Our starting design is an 86-residue minibinder that lays a strand along the edge of its target's sheet and sets two helices against the neighbouring surface. The target is the protein component of ribonuclease P from Brachybacterium.

Here is the target: MAGSTWSRHRLRSSDDFSAVTRGGVRSARSHVVVHLALLEQGDDAPRVGFVVSKKVGNSVIRHRVARRFREIVRHHLAEFPTGSTAVLRALPGIEQIPFTDLEDEVLGALGTATRKLEKRRAAASSAS

And here is the starting binder: ETLEEALKALPSDGLDVEYEEGWGFYVNFKTKKALVLFLKVLKKYLSEEEYNFYAAIGIEIAAEDFGENEEEVFEEVLKLKEELEQ

This is the structural model for those sequences.
């Protein structure tokens, strides 16, 4: 059994940050960050969510960005690893680029994040 | 009570958030106390692995909102959390 949650809480400023930052991997492009983790069982369908900060634009702009993200995910769901959870985070300026450029950024960032995640898994296997 | 209901119950004066079914959050943190409360809700409802993933994203967003680096924000969150528990 893990030790008391409360005693770990009192002792853990730096260690807690390390655990939180190791929750997944990230890959950034000019207008999007892809966050990726394996939170489900290996055969589960990917789960994808979006974050669009108010700094990106007003409600109309943010909902348009979310619609573009949804369309990209629908077209490319097979490229997301099974058992994964992904979050697509919009960066300022995203509303000004063509859909195909955004699509390329998402897929590129996803590919990089996927490779980082596999490298992390390979390292974890070696350490055990 | 669900995670979504708990997040909706958070004080709105420190947090701008919109929920979209099946998508996620439109989020902006106005105060560090609001970030602390947000993370406490996540920790209550999520597994450790889920919490670590979403908390990292929340801290990154908050750091952008505050103009600080992520480690600095996290350390301040821990300090405020201790003060609130007194």
């Amino acid at each position: 059994m893990a030790g008391s949650t409360w005693s770990r809480h009192r002792l853990r400023s730096s260690d807690d940050f390390s655990a939180v930052t190791r929750g997944g991997v990230r890959s950034a492009r000019s207008h999007v960050v892809v966050h990726l983790a394996l939170l489900e069982q290996g055969d589960d369908a990917p789960r994808v969510g979006f974050v669009v900060s108010k700094k990106v634009g007003n409600s109309v702009i943010r909902h348009r960005v979310a619609r573009r993200f949804r369309e990209i995910v629908r077209h490319h769901l097979a490229e997301f690893p099974t058992g994964s959870t992904a979050v697509l985070r919009a960066l300022p300026g995203i509303e000004q680029i063509p859909f195909t450029d955004l699509e390329d950024e998402v897929l590129g960032a996803l590919g990089t994040a996927t490779r980082k995640l596999e490298k992390r898994r390979a390292a974890a296997s070696s350490a055990s | 009570e669900t995670l979504e209901e708990a997040l909706k119950a958070l004080p709105s004066d420190g947090l701008d958030v919109e929920y979209e079914e099946g998508w996620g959050f439109y989020v902006n943190f106005k105060t560090k106390k609001a970030l602390v409360l947000f993370l406490k809700v996540l920790k209550k409802y999520l597994s450790e692995e889920e919490y670590n993933f979403y908390a990292a994203i929340g801290i990154e967003i908050a750091a952008e909102d505050f103009g600080e680096n992520e480690e600095e924000v996290f350390e301040e969150v821990l300090k405020l959390k201790e003060e609130l528990e007194q």

Every structure and binding effect we discuss comes from a computer model, not from measurement.

The binder's second strand pairs with the backbone of target Phe50. Its third helix rests Phe53 and Ile57 on the target's sheet and offers Glu60 and Glu64 to target arginines, while its fourth helix lies against target Phe17. This design is our first running best.

We begin with p.Phe53Tyr/p.Ile57Ala, and predicted binding is greatly reduced. Both original side chains lie against target His35 and Val87, with Phe53 also reaching Ala37 and Leu39. The variant cannot be placed with confidence, so we can only infer a cause. Tyrosine may push a hydroxyl into a largely nonpolar site, while alanine may leave a gap beside it.

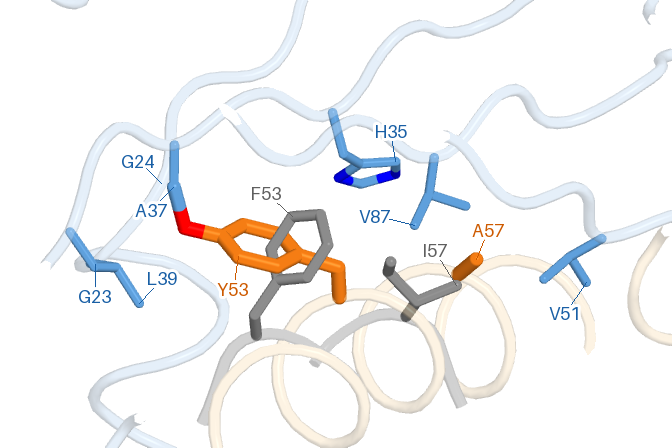
The swaps p.Phe53Tyr/p.Ile57Ala, with old side chains gray, new ones orange, and target residues including His35, Ala37 and Val87 blue. Throughout, dashed lines are the polar contacts of just the one model drawn; a bond that most other predictions lack is treated as absent in the text.

Round two brings p.Gly24Ile/p.Lys43Glu/p.Leu78Ile. Predicted binding is improved, and this becomes the running best. Binder position 78 moves from target Ser13 to Leu11 and Arg12, giving it a hydrophobic partner. Glu43 hydrogen-bonds to target Ser7, where lysine had no lasting contact, and Ile24, like the glycine, only grazes target Phe50. Elsewhere, binder Phe25 gains a backbone hydrogen bond to target Val52, although some packing on target Arg70 and Val20 is lost. Any of the three swaps could be responsible.

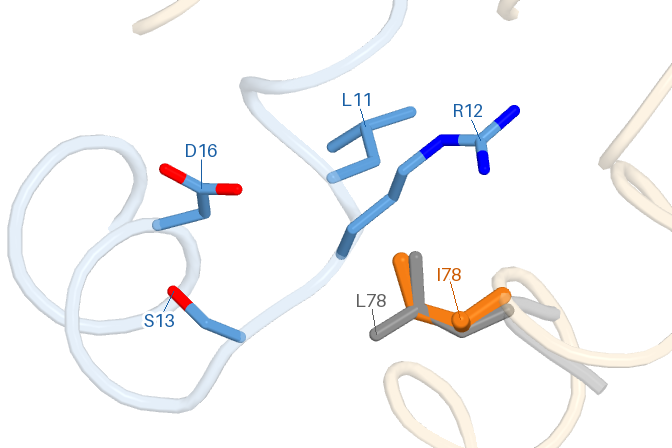
The swap p.Leu78Ile beside target Leu11, Arg12, Ser13 and Asp16.

With p.Glu50His/p.Phe53Leu, predicted binding is reduced, so we keep neither swap. His50 stays on target Leu39 and adds hydrogen bonds to Glu40 and Thr85. Leu53, however, loses the phenylalanine's reach to target Gly23, Gly24 and His35 through Ala37. That lost coverage plausibly outweighs the new polar contacts.

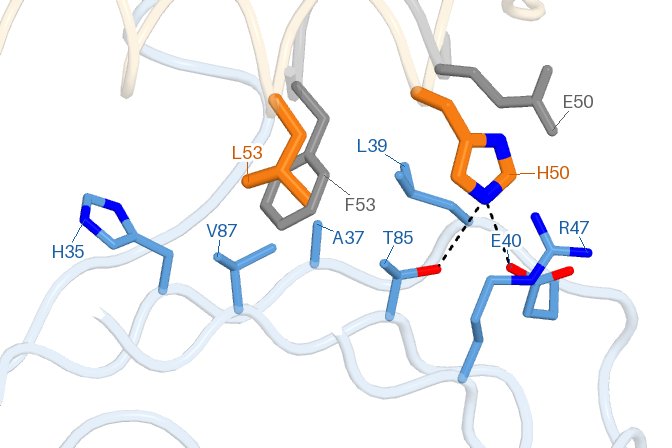
The swaps p.Glu50His/p.Phe53Leu among target His35, Leu39, Glu40 and Thr85.

Next comes p.Glu49Tyr/p.Glu50Asp/p.Lys81Asn, and predicted binding is sharply reduced. In the running best, Glu49 sits near the like-charged target Glu40, Glu50 leans on target Leu39, and Lys81 hardly meets the target. Removing a repulsion sounds helpful, but no reliable arrangement emerges. Perhaps the shorter aspartate covers Leu39 poorly.

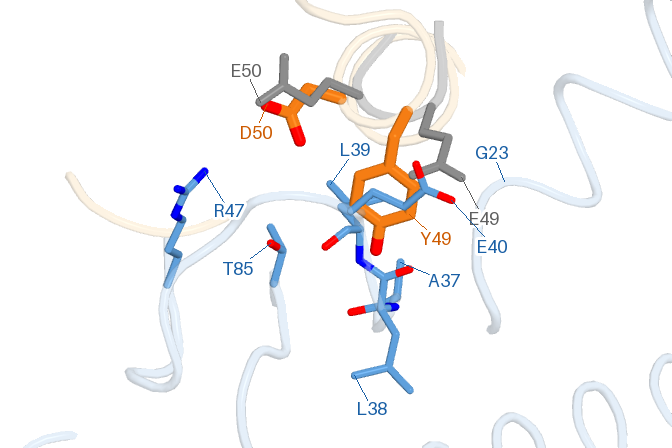
The swaps p.Glu49Tyr/p.Glu50Asp, overlaid on the earlier pose, near target Leu39 and Glu40.

In round five, p.Val27Ala/p.Ile78Glu leaves predicted binding greatly reduced. Binder Val27 only brushes target Val52 and Ser53, whereas Ile78 rests against target Leu11 and Arg12. The variant's placement is uncertain. A carboxylate may be costly beside that leucine despite the nearby arginine, and alanine favors a strand less than valine does.

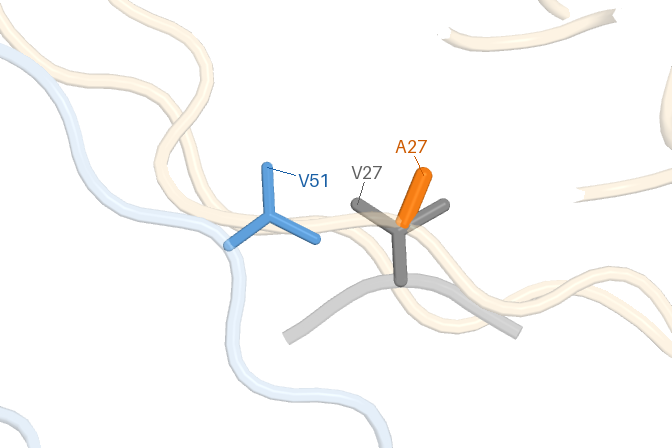
The swap p.Val27Ala, overlaid on the earlier pose, beside target Val51.

For p.Ile24Trp/p.Tyr26Trp/p.Ile59Phe, predicted binding is reduced by a wide margin. The two isoleucines make only glancing contact, but binder Tyr26 fits against target Val52, Arg62 and His63. Every replacement is bulkier, and two sit on the pairing strand. Crowding is a reasonable guess, with no dependable structure to confirm it.

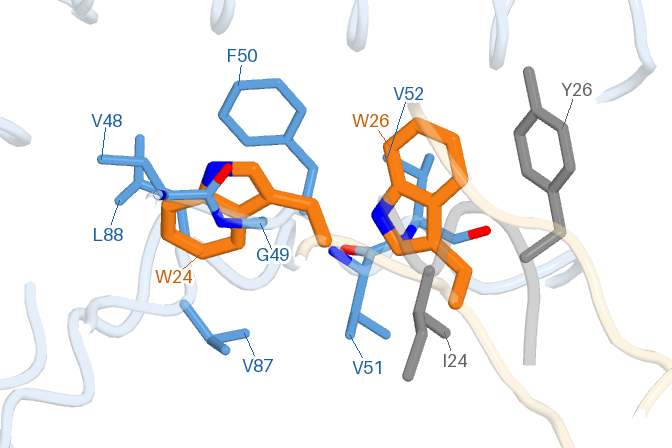
The swaps p.Ile24Trp/p.Tyr26Trp, overlaid on the earlier pose, along target Val48 through Val52.

Round seven tries p.Tyr26Asp/p.Glu49Arg/p.Lys81Leu, and predicted binding is strongly reduced. On paper, Asp26 could pair with target Arg62, and Arg49 with target Glu40, yet the model finds no convincing fit. Aspartate cannot replace the tyrosine ring's packing surface, which may matter more than charge, though the other swaps could contribute.

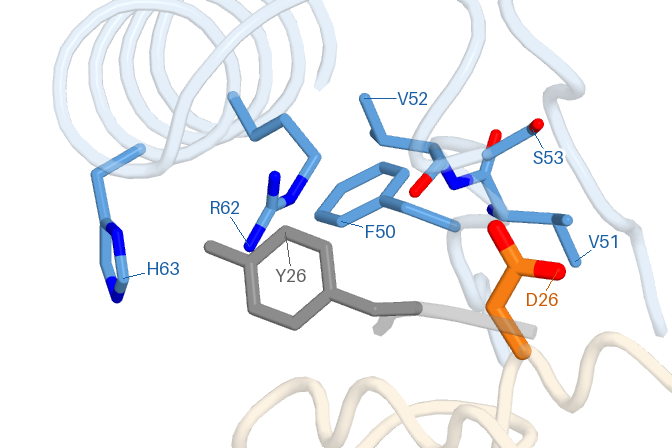
The swap p.Tyr26Asp, overlaid on the earlier pose, near target Val52, Arg62 and His63.

Now take p.Glu48Asp/p.Tyr51Val. Predicted binding is essentially unchanged, and the running best stays. Binder Glu48 touches target Arg10, and Tyr51 touches target Leu11, but neither shorter replacement holds a steady contact. These two contacts therefore seem to contribute little at this stage.

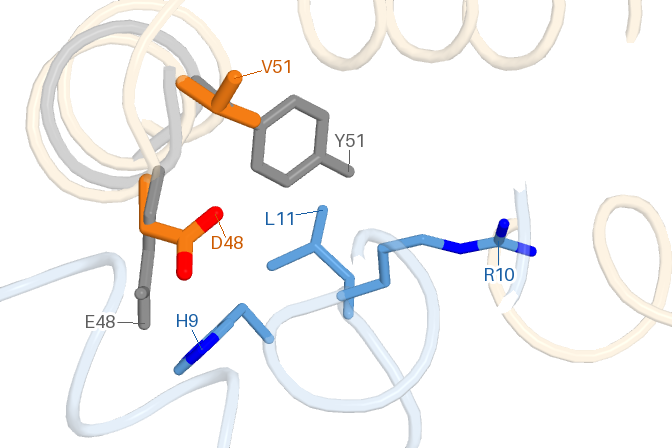
The swaps p.Glu48Asp/p.Tyr51Val beside target His9, Arg10 and Leu11.

After p.Tyr51Phe/p.Glu60Trp/p.Phe74Trp, predicted binding is severely reduced. Binder Glu60 forms salt bridges with target Arg26 and Arg89, which tryptophan cannot make. Binder Phe74 nestles against target Leu11, Asp16 and Phe17, where a larger ring may not fit. The new contacts are uncertain, but since position 51 has just tolerated valine, suspicion falls mainly on these two swaps.

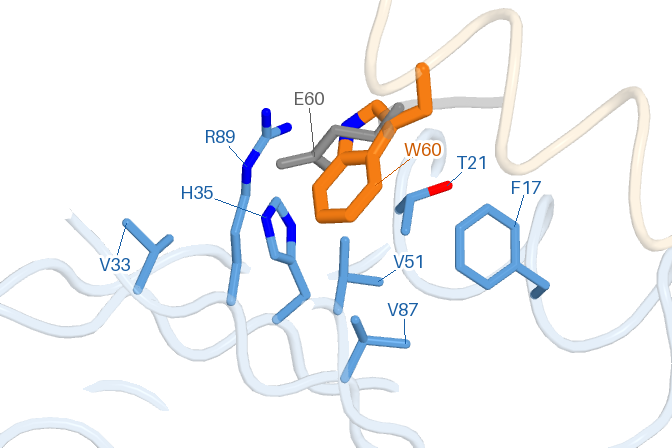
The swap p.Glu60Trp near target His35, Val87 and Arg89.

Round ten is p.Glu20Met/p.Glu82Tyr, with predicted binding greatly reduced. Binder Glu20 just reaches target Arg70, and Glu82 forms a salt bridge with target Arg12. The variant has no trustworthy placement. Both swaps remove negative charge, which may weaken attraction to this arginine-rich surface.

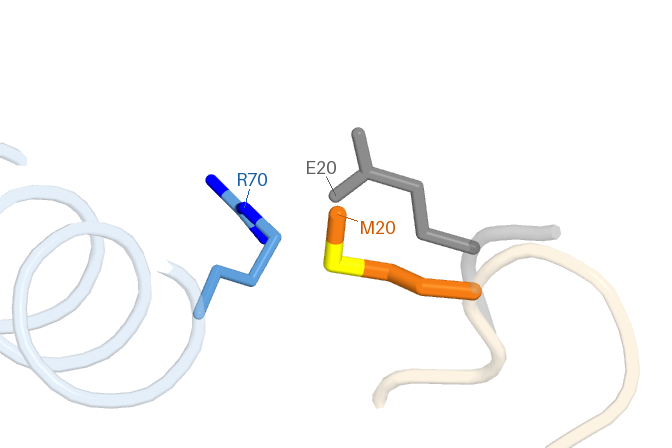
The swap p.Glu20Met, overlaid on the earlier pose, beside target Arg70.

We move to p.Trp23Val/p.Phe25Tyr/p.Glu50Asp. Predicted binding is much reduced. Beforehand, binder Trp23 covers target Gly49, Phe25 pairs with the backbone of target Val52, and Glu50 touches target Leu39. Afterwards, the model cannot settle on a complex. New side chains might disturb the strand pairing indirectly, but Asp50, shared with round four, is also a suspect.

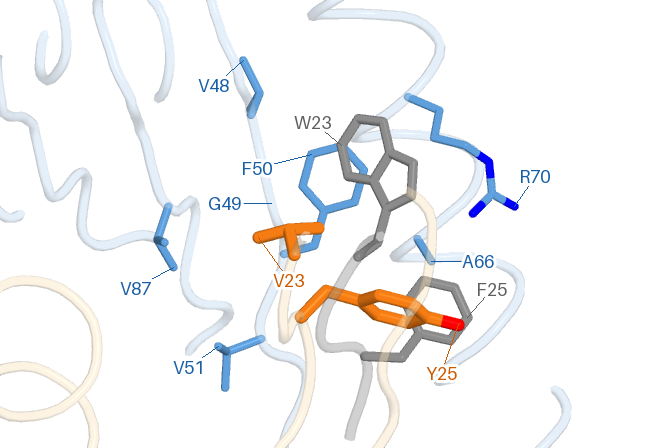
The swaps p.Trp23Val/p.Phe25Tyr, overlaid on the earlier pose, near target Gly49, Phe50 and Val51.

With p.Glu50Tyr/p.Ile61Val, predicted binding is improved, and both swaps join the running best. Tyr50 keeps the contact with target Leu39, extends onto Glu40 and hydrogen-bonds to that residue's backbone. It also removes a negative charge beside an acidic target residue. The smaller Val61 lets go of target Val51 but stays on Arg89. Meanwhile, binder Val27 gains backbone hydrogen bonds with target Val52 and Lys54. Trimming position 61 may let the strands close up, though we cannot separate the two swaps.

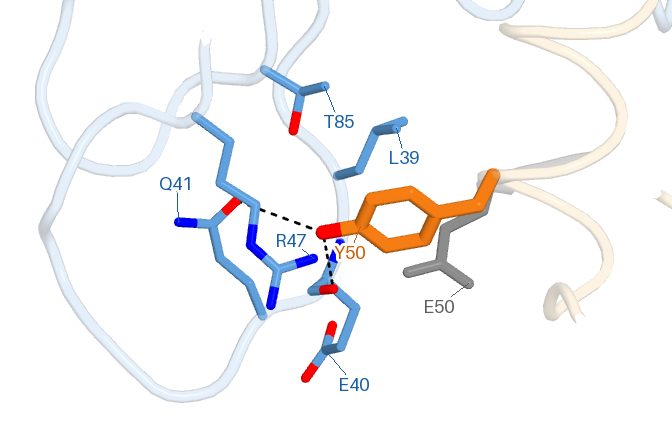
The swap p.Glu50Tyr among target Leu39, Glu40, Gln41 and Thr85.

Round thirteen applies p.Tyr50Leu/p.Asn52Leu, and predicted binding is greatly reduced. Leu50 still touches target Leu39 but gives up both the packing and the hydrogen bond at Glu40. Leu52 keeps the asparagine's contact with target Val20 and adds Trp6, while binder Val27 loses its bond to target Val52. The extra hydrophobic contact apparently does not make up for these losses.

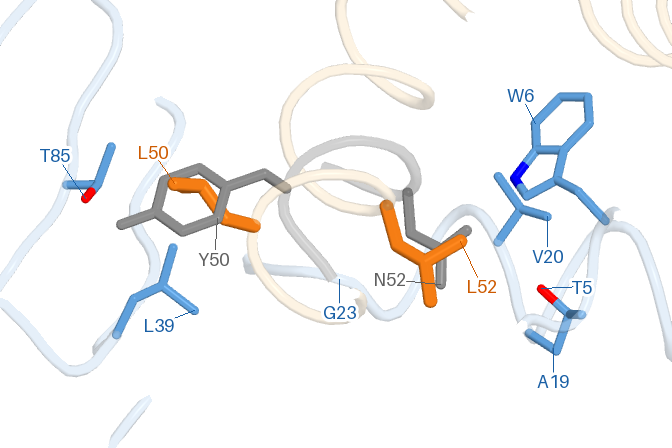
The swaps p.Tyr50Leu/p.Asn52Leu near target Trp6, Val20 and Leu39.

The combination p.Val17Gln/p.Glu43Met/p.Asn52Met leaves predicted binding sharply reduced. In the running best, Val17 has no regular target partner, Glu43 now only skims target Arg8 and Arg10, and Asn52 rests on target Val20. These modest contacts do not explain so large a drop, and the variant's own are unresolved. Notice, though, that a hydrophobic residue at 52 again accompanies a loss.

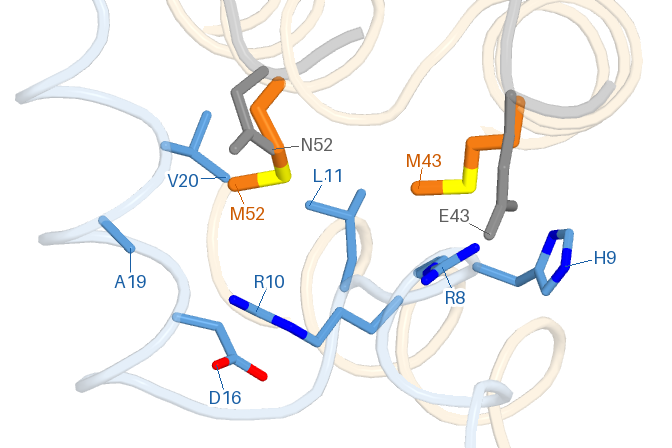
The swaps p.Glu43Met/p.Asn52Met, overlaid on the earlier pose, near target Arg8, Arg10 and Val20.

Then we have p.Phe25Leu/p.Phe53Arg/p.Glu60Thr, for which predicted binding is heavily reduced. No clear binding mode appears, so we reason from the old contacts. Arginine puts a charge where Phe53 covers target Ala37, Leu39 and Val87. Threonine cannot keep the salt bridges to target Arg26 and Arg89. Leu25 could in principle preserve the backbone pairing with target Phe50 and Val52, so its role is less clear.

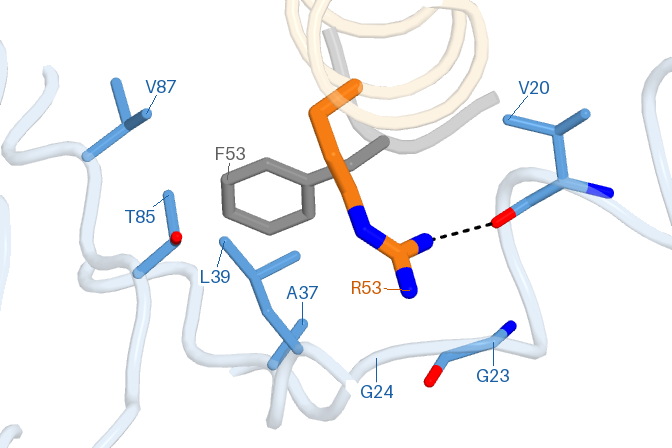
The swap p.Phe53Arg among target Ala37, Leu39, Thr85 and Val87.

In round sixteen, p.Trp23Gly/p.Asn28Glu gives reduced predicted binding and is set aside. Gly23 loses the tryptophan's backbone hydrogen bond to target Phe50. Glu28 scarcely reaches target Lys54, against which the asparagine packed, despite their opposite charges. Binder Val27 also loses its backbone bonds to target Val52 and Lys54. The pairing seems to fray at both ends, perhaps partly because glycine is so flexible.

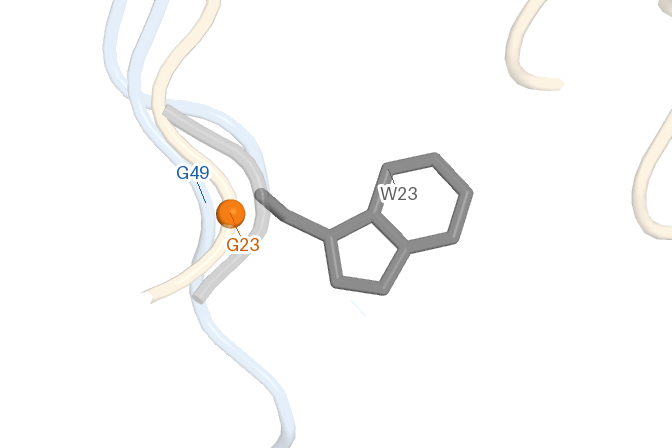
The swap p.Trp23Gly beside target Gly49.

The overall best is therefore the design from round twelve, carrying p.Gly24Ile/p.Lys43Glu/p.Glu50Tyr/p.Ile61Val/p.Leu78Ile. Its predicted binding is greatly improved over the start, and its interface is modelled with confidence.

Here is its sequence: ETLEEALKALPSDGLDVEYEEGWIFYVNFKTKKALVLFLKVLEKYLSEEYYNFYAAIGIEVAAEDFGENEEEVFEEVIKLKEELEQ

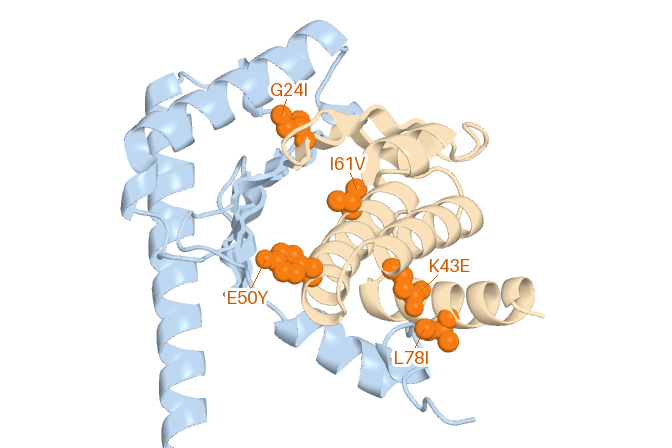
The whole final complex, with the target pale blue, the binder pale orange, and side chains that differ from the start as orange spheres.

So what does this target want? First, the predictions favor a well-paired edge strand, with binder Trp23, Phe25 and Val27 bonding to the backbone of target Phe50, Val52 and Lys54, and binder Tyr26 lying against target Arg62 and His63. Second, they favor nonpolar cover for the target's sheet, from phenylalanine at binder position 53 and isoleucine at 57, with tyrosine at 50 reaching target Leu39 and Glu40 and a compact valine at 61. Third, they favor acidic binder residues facing basic ones, notably Glu60 at target Arg26 and Arg89. Binder Phe74 and Ile78 complete the interface with hydrophobic packing around target Leu11.

The predictions disfavor shrinking binder position 53 or making it polar, putting glycine or extra bulk in the pairing strand, and removing acids that face arginines. They also disfavor aspartate or leucine at 50, hydrophobic replacements at 52, and a negative charge at 78. Every round changes several residues at once, so each of these preferences is an inference from swaps tested together.